The target is a DUF5076 domain-containing protein from the bacterial order Hyphomicrobiales. The site of interest spans several beta strands, a short helical turn and the neighboring loops, and it mixes hydrophobic side chains with polar and charged ones.

Target sequence: MSRYTITVTGRGRSDPEAIIGYDPPLQTYFLQAFPHEETDEPALWLGTYERDFDTIVALHAAAFAKGYDFAPIAEEVAAQLAADKAKHAGRPRHGGCLGEPLRKPHFE

The starting design is an 85-residue helical minibinder: MSELLRRIRNVGMPELARKLFEAGYVPQYELDPIAIYLDRIEEAMRELRTSKSEERRFRARADLRYNKRILERLINKIYRRAMAA

In silico complex, binder last:
């Protein structure tokens, strides 16, 4: 997986060390921000389900819906994440864990 | 399968190893992703043992957190499906 540091803002605070990435086995972009000081649990954690976010635009929309924002991703970062996604595009998927049950979004 | 179960226990998730064992037959295409996440978890743990760089340790903790959560979701999904069958 590839991962980069970006700044996420929202709810009166800013995290300049938020993590954006792409995870090939899940085929999703992901975002982690605002880890809890004691538990390390991020207050914002998106992209933990198979095919949750197919684009950075979709990831941003989900962050925005939760009260957070981040600036347009630097072109080089976006290109590297897209290259990682394209390297795994069209990989054979069986109808089991990686394909079949995720036809409908999982809300957990 | 027995090797994956040992690795899951060794990274500190014995209850997930139990669930995967109790799921019975698991096709290879579901075991392959489990191995990938285990590889990443083990590498992050190795980094935390050996690195003195605060930046590398921060990244390793983030990797550990992310990949353990996904491994947990994958195994729980396999387990729930097996128990419903």
């Amino acid at each position: 997986m590839s991962r980069y540091t970006i700044t996420v803002t929202g709810r009166g605070r800013s995290d300049p060390e938020a993590i954006i990435g792409y995870d090939p086995p899940l085929q999703t972009y992901f975002l982690q921000a605002f880890p809890h000081e004691e538990t390390d649990e991020p207050a914002l954690w998106l992209g933990t389900y198979e095919r949750d976010f197919d684009t950075i635009v979709a990831l941003h929309a989900a962050a925005f819906a939760k009260g957070y924002d981040f600036a347009p991703i630097a072109e080089e970062v976006a290109a590297q994440l897209a290259a990682d996604k394209a390297k795994h595009a069209g990989r054979p998927r069986h109808g089991g864990c990686l394909g079949e049950p995720l036809r409908k979004p999982h809300f957990e | 399968m027995s090797e994956l179960l040992r690795r899951i226990r060794n990274v500190g998730m014995p209850e997930l190893a139990r669930k995967l064992f109790e799921a019975g037959y698991v096709p290879q295409y579901e075991l392959d992703p489990i191995a990938i996440y285990l590889d990443r978890i083990e590498e992050a743990m190795r980094e935390l043992r050996t690195s003195k760089s605060e930046e590398r340790r921060f990244r390793a903790r983030a990797d550990l957190r992310y990949n353990k959560r996904i491994l947990e979701r994958l195994i729980n999904k396999i387990y729930r499906r097996a128990m419903a069958a």

The binder meets the target with its third and fourth helices. Each candidate below is made from the best design so far, called the parent, and is compared with it. All structures and all shifts in binding come from computation, not from measurement.

## Candidate 1: Y37F

The change Y37F, in helix 3, underperforms the parent in silico. The binder's Tyr37 rests against the target's Asp23 and Pro25 and hydrogen bonds to Asp23. Phenylalanine keeps the ring but lacks the hydroxyl, and the candidate cannot be placed reliably on the target. That suggests the hydrogen bond helps seat this helix.

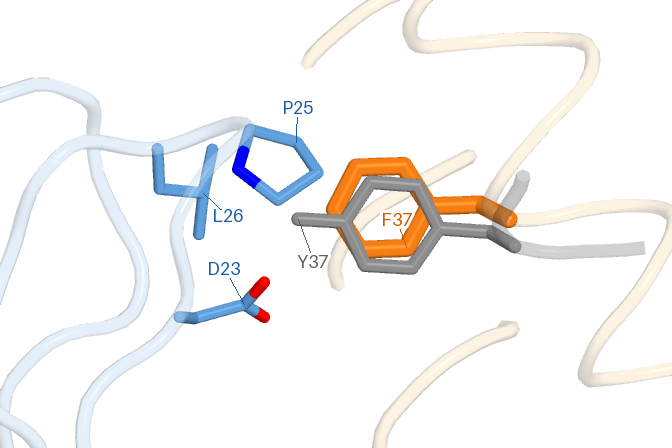
Y37F, with the old side chain in gray, the new one in orange and the target's Asp23, Pro25 and Leu26 in blue. Here and below, any dashes link polar atoms that lie close in one sampled model; the text counts only contacts that most of the models share.

## Candidate 2: R65K

With R65K in helix 4, the design underperforms in silico. The binder's Arg65 forms a salt bridge with the target's Asp40, hydrogen bonds to that residue's backbone and to Gln32, and lies against Pro42 and Trp45. The lysine version has no dependable binding mode. Since the charge is preserved, the site probably needs arginine's flat guanidinium group, which can donate hydrogen bonds in several directions.

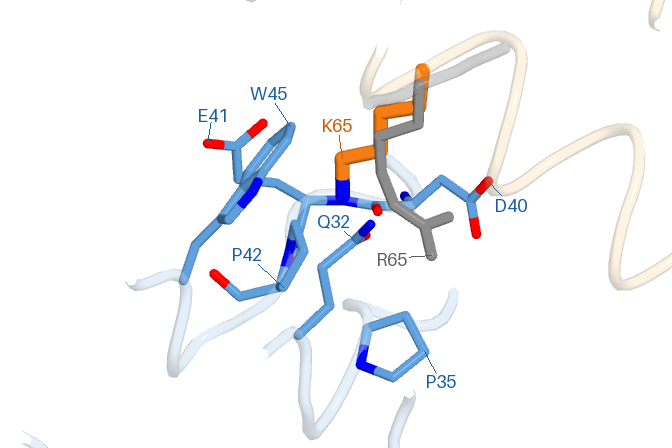
R65K, overlaid on the parent's pose, with the target's Gln32, Asp40, Pro42 and Trp45.

## Candidate 3: Y29G and Y66W

Together, Y29G and Y66W perform about as well as the parent in silico. Glycine gives up the contact between the binder's Tyr29 and the target's His94. At binder position 66, tryptophan still touches the target's Met1, Asp23 and Phe30, but it leaves Trp45 and hydrogen bonds to Gln32 instead of Asp23.

The binder shifts, bringing its Lys77 against the target's Tyr49 while its Asp63 and Arg65 lose some contacts. Gains and losses may cancel, and neither change is kept.

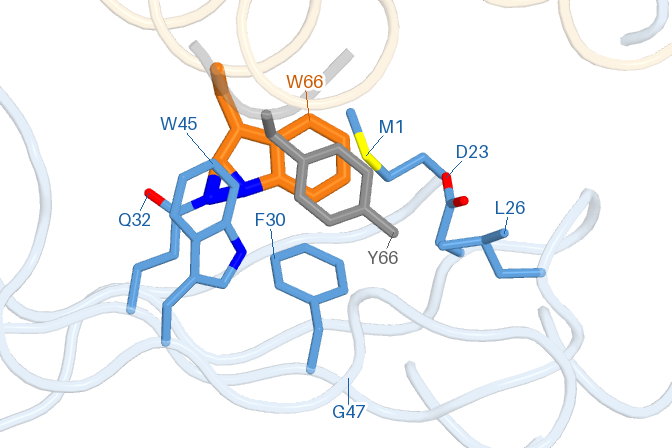
Y66W among the target's Met1, Asp23, Phe30, Gln32 and Trp45.

## Candidate 4: R81A

R81A leaves predicted binding essentially unchanged. Position 81 lies near the end of the binder's helix 4, where neither arginine nor alanine makes lasting contact with the target. The parent stays.

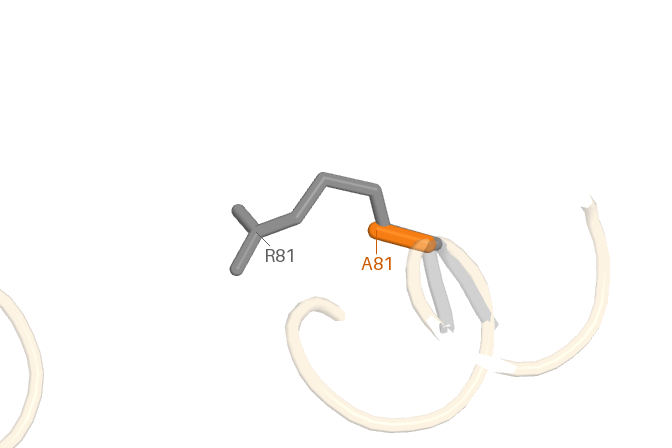
R81A, with the parent overlaid on the new pose and no target residue near enough to draw.

## Candidate 5: R69I

The R69I candidate underperforms in silico. In helix 4 of the parent, Arg69 lies against the target's Trp45 and forms a salt bridge with its Glu41. Isoleucine is short, branched and uncharged, so it probably cannot fill that double role, although the modelled complex is too uncertain to show its contacts.

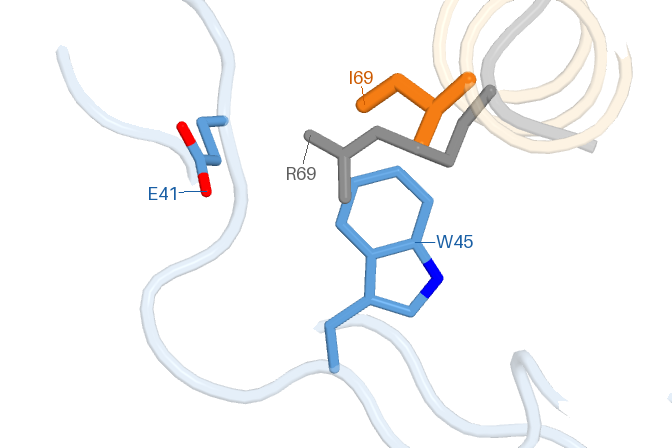
R69I beside the target's Glu41 and Trp45.

## Candidate 6: R73D and R81N

Pairing R73D with R81N roughly matches the parent in silico. The binder's Arg73, in helix 4, hydrogen bonds to Thr48 and Tyr49 in a target loop and leans on Tyr49. Asp73 only grazes Thr48 from a shifted pose, and binder position 81 remains out of contact. Losing those bonds at no evident cost hints that arginine adds little here overall. Neither change is carried forward.

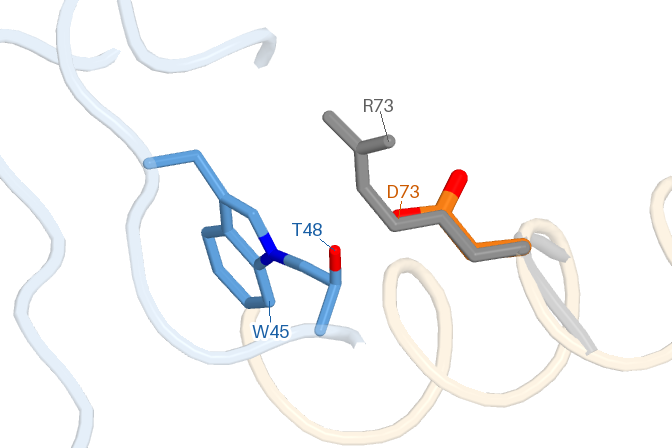
R73D near the target's Trp45 and Thr48, with the parent overlaid on the new pose.

## Candidate 7: K77L

In silico, K77L comes out about level with the parent. Lys77, late in the binder's helix 4, only brushes the target's Gly96, Pro101 and Leu102. Leucine settles against the target's Cys97, but this contact outside the main site brings no predicted benefit, and the change is dropped.

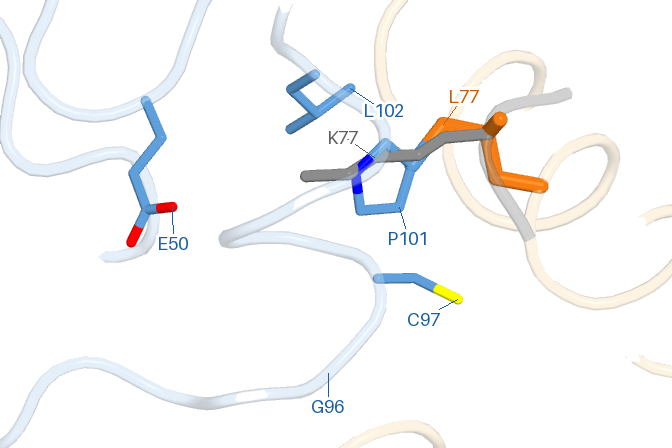
K77L with the target's Gly96, Cys97, Pro101 and Leu102.

## Candidate 8: R73N

R73N outperforms the parent in silico by a wide margin. Like arginine, the binder's Asn73 lies against the target's Tyr49, but it trades the earlier hydrogen bonds to Thr48 and Tyr49 for a bond to the backbone of Thr48. Elsewhere, the binder's Tyr66 loses contact with the target's Trp45.

A short, neutral amide plausibly fits this loop with less freedom of movement to surrender than a long arginine. It can also donate a hydrogen bond, which the similarly sized aspartate cannot. This candidate becomes the parent.

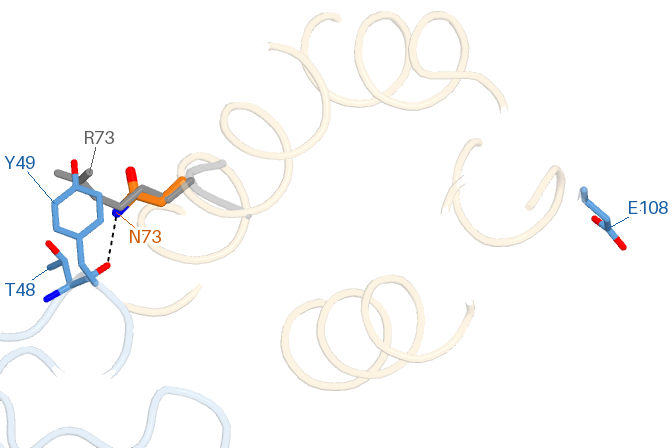
R73N next to the target's Thr48 and Tyr49.

## Candidate 9: Y37L

The design carrying Y37L underperforms heavily in silico. Leucine has neither the hydroxyl that links the binder's Tyr37 to the target's Asp23 nor the ring that covers the target's Pro25, and no trustworthy pose emerges. Taken with Y37F, this suggests that hydrophobic bulk alone is not enough here.

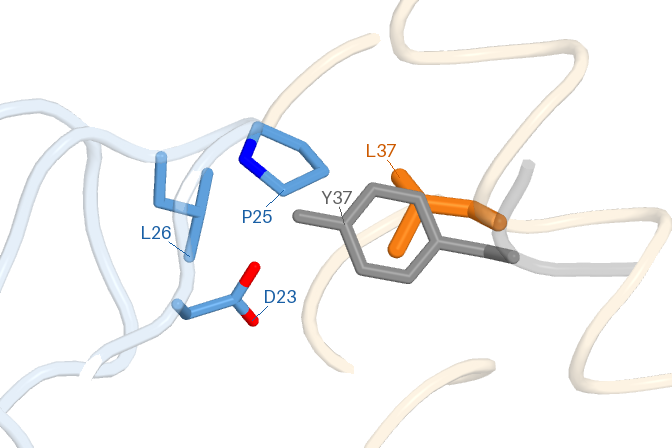
Y37L facing the target's Asp23, Pro25 and Leu26.

## Candidate 10: R69F

R69F underperforms the parent in silico. Phenylalanine keeps arginine's contacts with the target's Trp45 and Thr48 and adds Arg103, Lys104 and Pro105 near the target's C-terminus, but the salt bridge to Glu41 disappears.

The binder also moves, and its Arg65, Tyr66 and Asn73 lose their respective hydrogen bonds to the target's Gln32, Gly47 backbone and Thr48 backbone. The extra packing apparently does not repay the damage to this polar network.

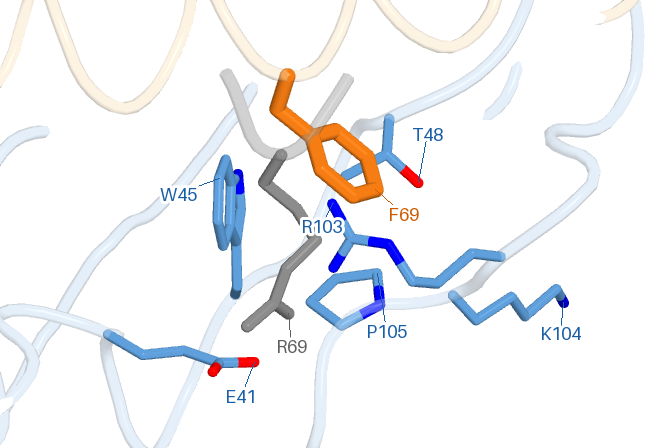
R69F with the target's Glu41, Trp45, Thr48 and Arg103 to Pro105.

## Candidate 11: I36M and A62I

Combining I36M and A62I makes the design underperform sharply in silico. In the parent, Ile36 of helix 3 sits on the target's Pro25, while Ala62 of helix 4 just reaches the target's Ile19 and Gln32. The candidate finds no convincing placement. Isoleucine may crowd the space at position 62, or methionine may fit Pro25 poorly, but the two effects cannot be separated.

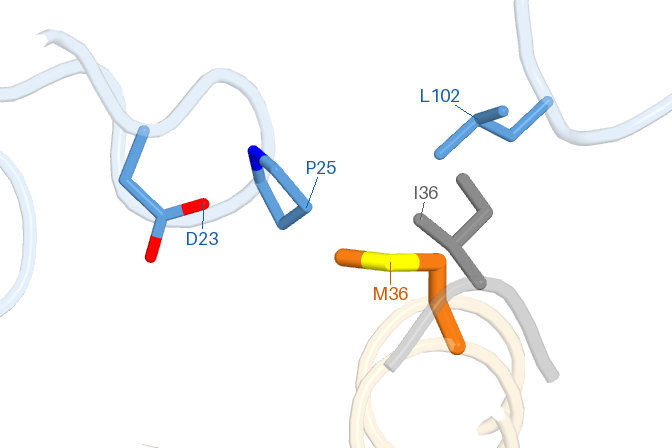
I36M near the target's Asp23, Pro25 and Leu102.

## Candidate 12: P27T and R59F

With P27T and R59F, the candidate strongly outperforms its parent in silico. Binder position 27 is in a loop and has no stable target contact before or after. In helix 4, Arg59 presses against the target's Arg3, putting like charges side by side. Phe59 keeps that packing without the repulsion and extends over Thr5 and Ile19 on the target's strands.

As the pose adjusts, the binder's Phe58 also reaches Thr5, while its Asp63 and Arg65 lose packing against the target's Arg3 and Asp40, respectively. R59F offers the more obvious chemical explanation, but neither change is tested alone. Both pass into the new parent.

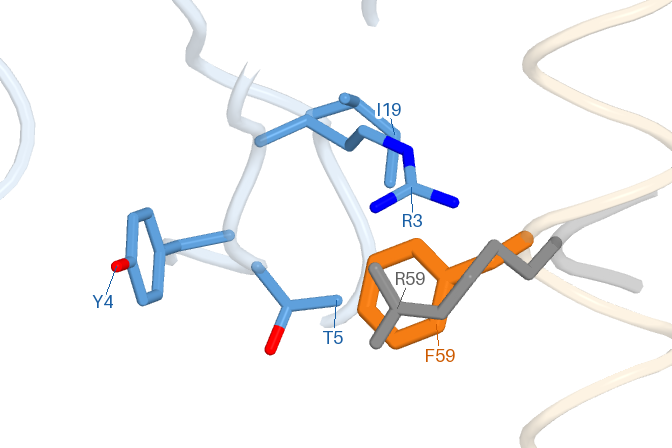
R59F over the target's Arg3, Thr5 and Ile19.

## Candidate 13: I70V

I70V outperforms the parent in silico. Valine is one carbon smaller, yet from this spot in helix 4 it touches the same target residues, Leu26 and Thr48. The binder's Tyr66 now also rests on Thr48, and its Asn73 gains a further hydrogen bond to that residue. The smaller side chain may let the helix nestle closer to the target loop. Val70 is carried forward.

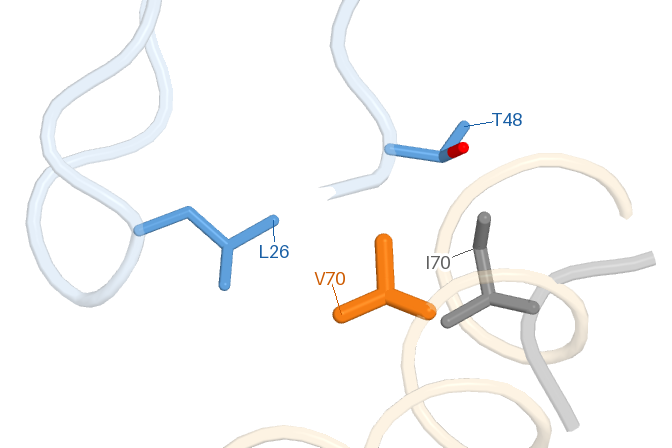
I70V beside the target's Leu26 and Thr48.

## Candidate 14: F58Y and Y66M

F58Y plus Y66M underperforms in silico by a large margin. The binder's Tyr58 stays on the target's Glu17 and Ile19 and adds a hydrogen bond to the Glu17 backbone, but leaves Thr5. The binder's Met66 retains only the target's Phe30, giving up tyrosine's packing on Met1, Asp23 and Thr48 and its hydrogen bonds to Asp23 and the Gly47 backbone.

In the altered pose, the binder's Val70 slips off Thr48, though its Asn73 gains a bond to the target's Tyr49. The losses at position 66 look the likelier cause, but F58Y may contribute.

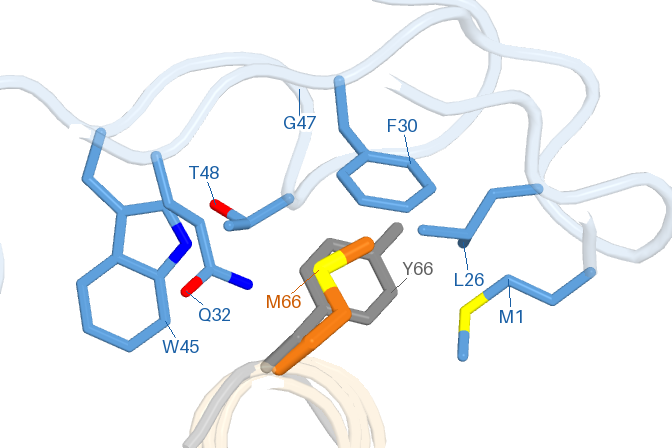
Y66M with the target's Met1, Phe30, Gly47 and Thr48, the parent overlaid on the new pose.

## Candidate 15: P33L and N73S

When P33L and N73S are made together, the design underperforms in silico. In helix 3, Pro33 has no regular target contact, and leucine merely skims the target's Pro25. The binder's Ser73 still touches the target's Tyr49 but loses asparagine's hydrogen bonds to Thr48, and the binder's Arg65 stops packing against the target's Gln32. Serine may be too short to reach Thr48, although an effect of P33L cannot be excluded.

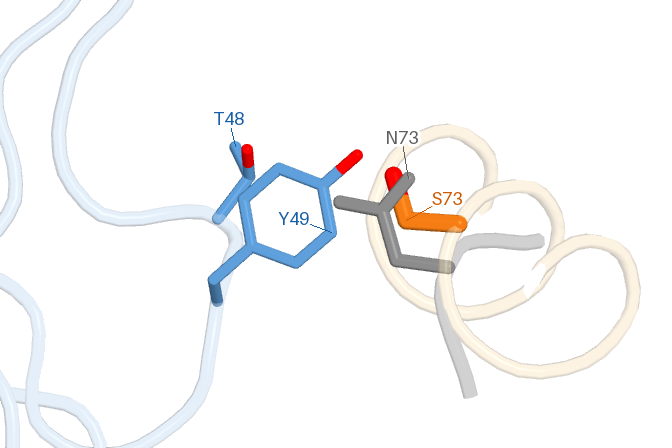
N73S alongside the target's Thr48 and Tyr49.

## Candidate 16: V70M and N73F

The pair V70M and N73F greatly underperforms in silico. The parent's Val70 and Asn73 fit against the target's Leu26, Thr48 and Tyr49, whereas this candidate has no well-defined position on the target. Both replacements are larger, and phenylalanine cannot reproduce the amide's hydrogen bonds. Crowding and lost polar contacts are each plausible causes.

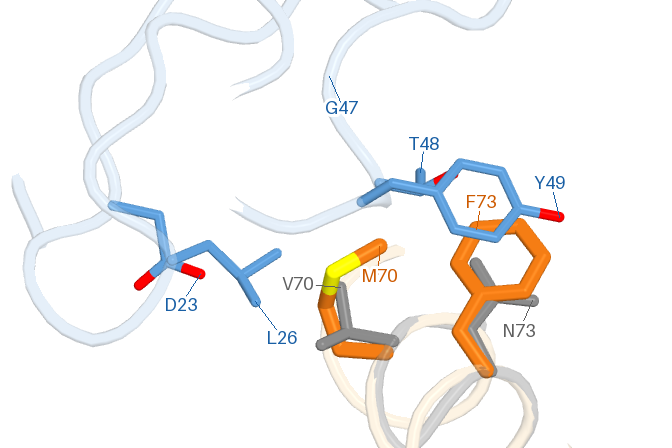
V70M and N73F, overlaid on the parent's pose, with the target's Leu26, Thr48 and Tyr49.

## Candidate 17: D32E and E55P

D32E and E55P make no appreciable difference in silico. In helix 3, Asp32 has no persistent target contact, and the longer glutamate only just reaches the target's His94. Position 55, in helix 4, stays uninvolved as either glutamate or proline. The parent is retained.

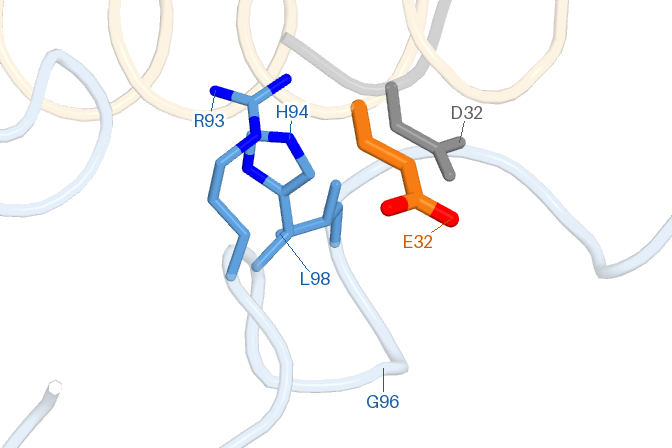
D32E near the target's Arg93, His94, Gly96 and Leu98.

## Candidate 18: E55T

E55T is on a par with the parent in silico. Neither glutamate nor threonine at this binder position engages the target consistently, so there seems little to gain or lose. The change is not kept.

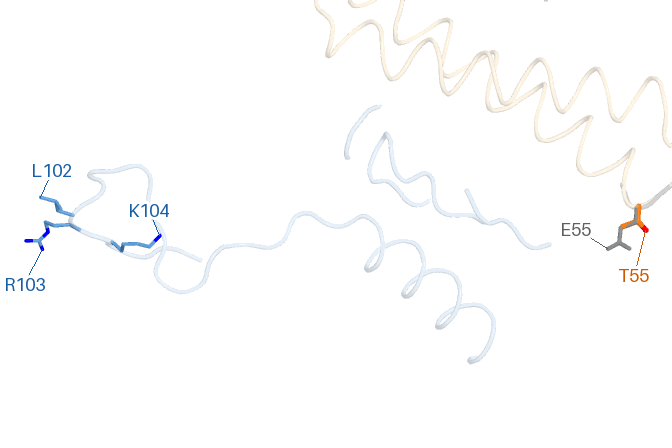
E55T with the target's Leu102, Arg103 and Lys104.

## What this target wants from a binder

The best design overall is candidate 13, which carries P27T, R59F, I70V and R73N. It far outperforms the starting design in silico, and its interface is predicted with confidence.

Final sequence: MSELLRRIRNVGMPELARKLFEAGYVTQYELDPIAIYLDRIEEAMRELRTSKSEERRFFARADLRYNKRVLENLINKIYRRAMAA

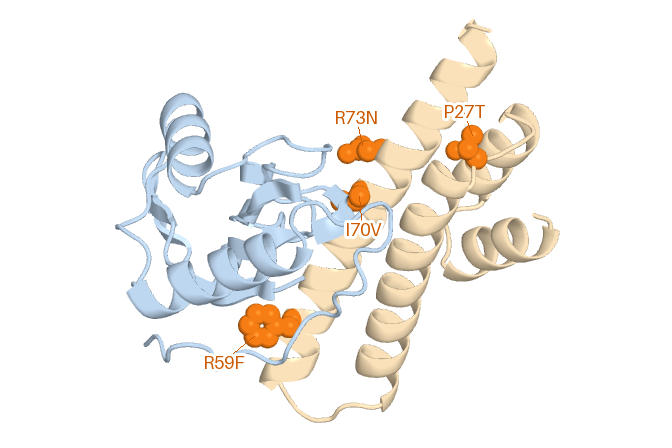
The final complex, with the target in pale blue, the binder in pale orange and the side chains that differ from the start as orange spheres.

The predictions favor an interface carried mainly by the binder's helix 4. At one end, Phe58 and Phe59 cover the target's Thr5 and Ile19, and Asp63 pairs with the target's Arg3. In the middle, the binder does best with a large aromatic that can hydrogen bond at position 66, here tyrosine, and with arginines at 65 and 69 beside the target's Trp45 and acidic loop. Farther along, a compact valine at 70 and an asparagine at 73 suit the target loop around Thr48. Helix 3 adds Ile36 against the target's Pro25, with Tyr37 and Arg40 engaging the target's Asp23.

The predictions argue against trading the binder's Tyr37 or Arg69 for purely hydrophobic residues, or its Arg65 for lysine. More tentatively, since the evidence comes from paired changes, they also disfavor positive charge at binder position 59, loss of the ring at 66 and extra bulk at 62, 70 or 73. The changes tried at the binder's peripheral positions 32, 55, 77 and 81 leave predicted binding about where it was.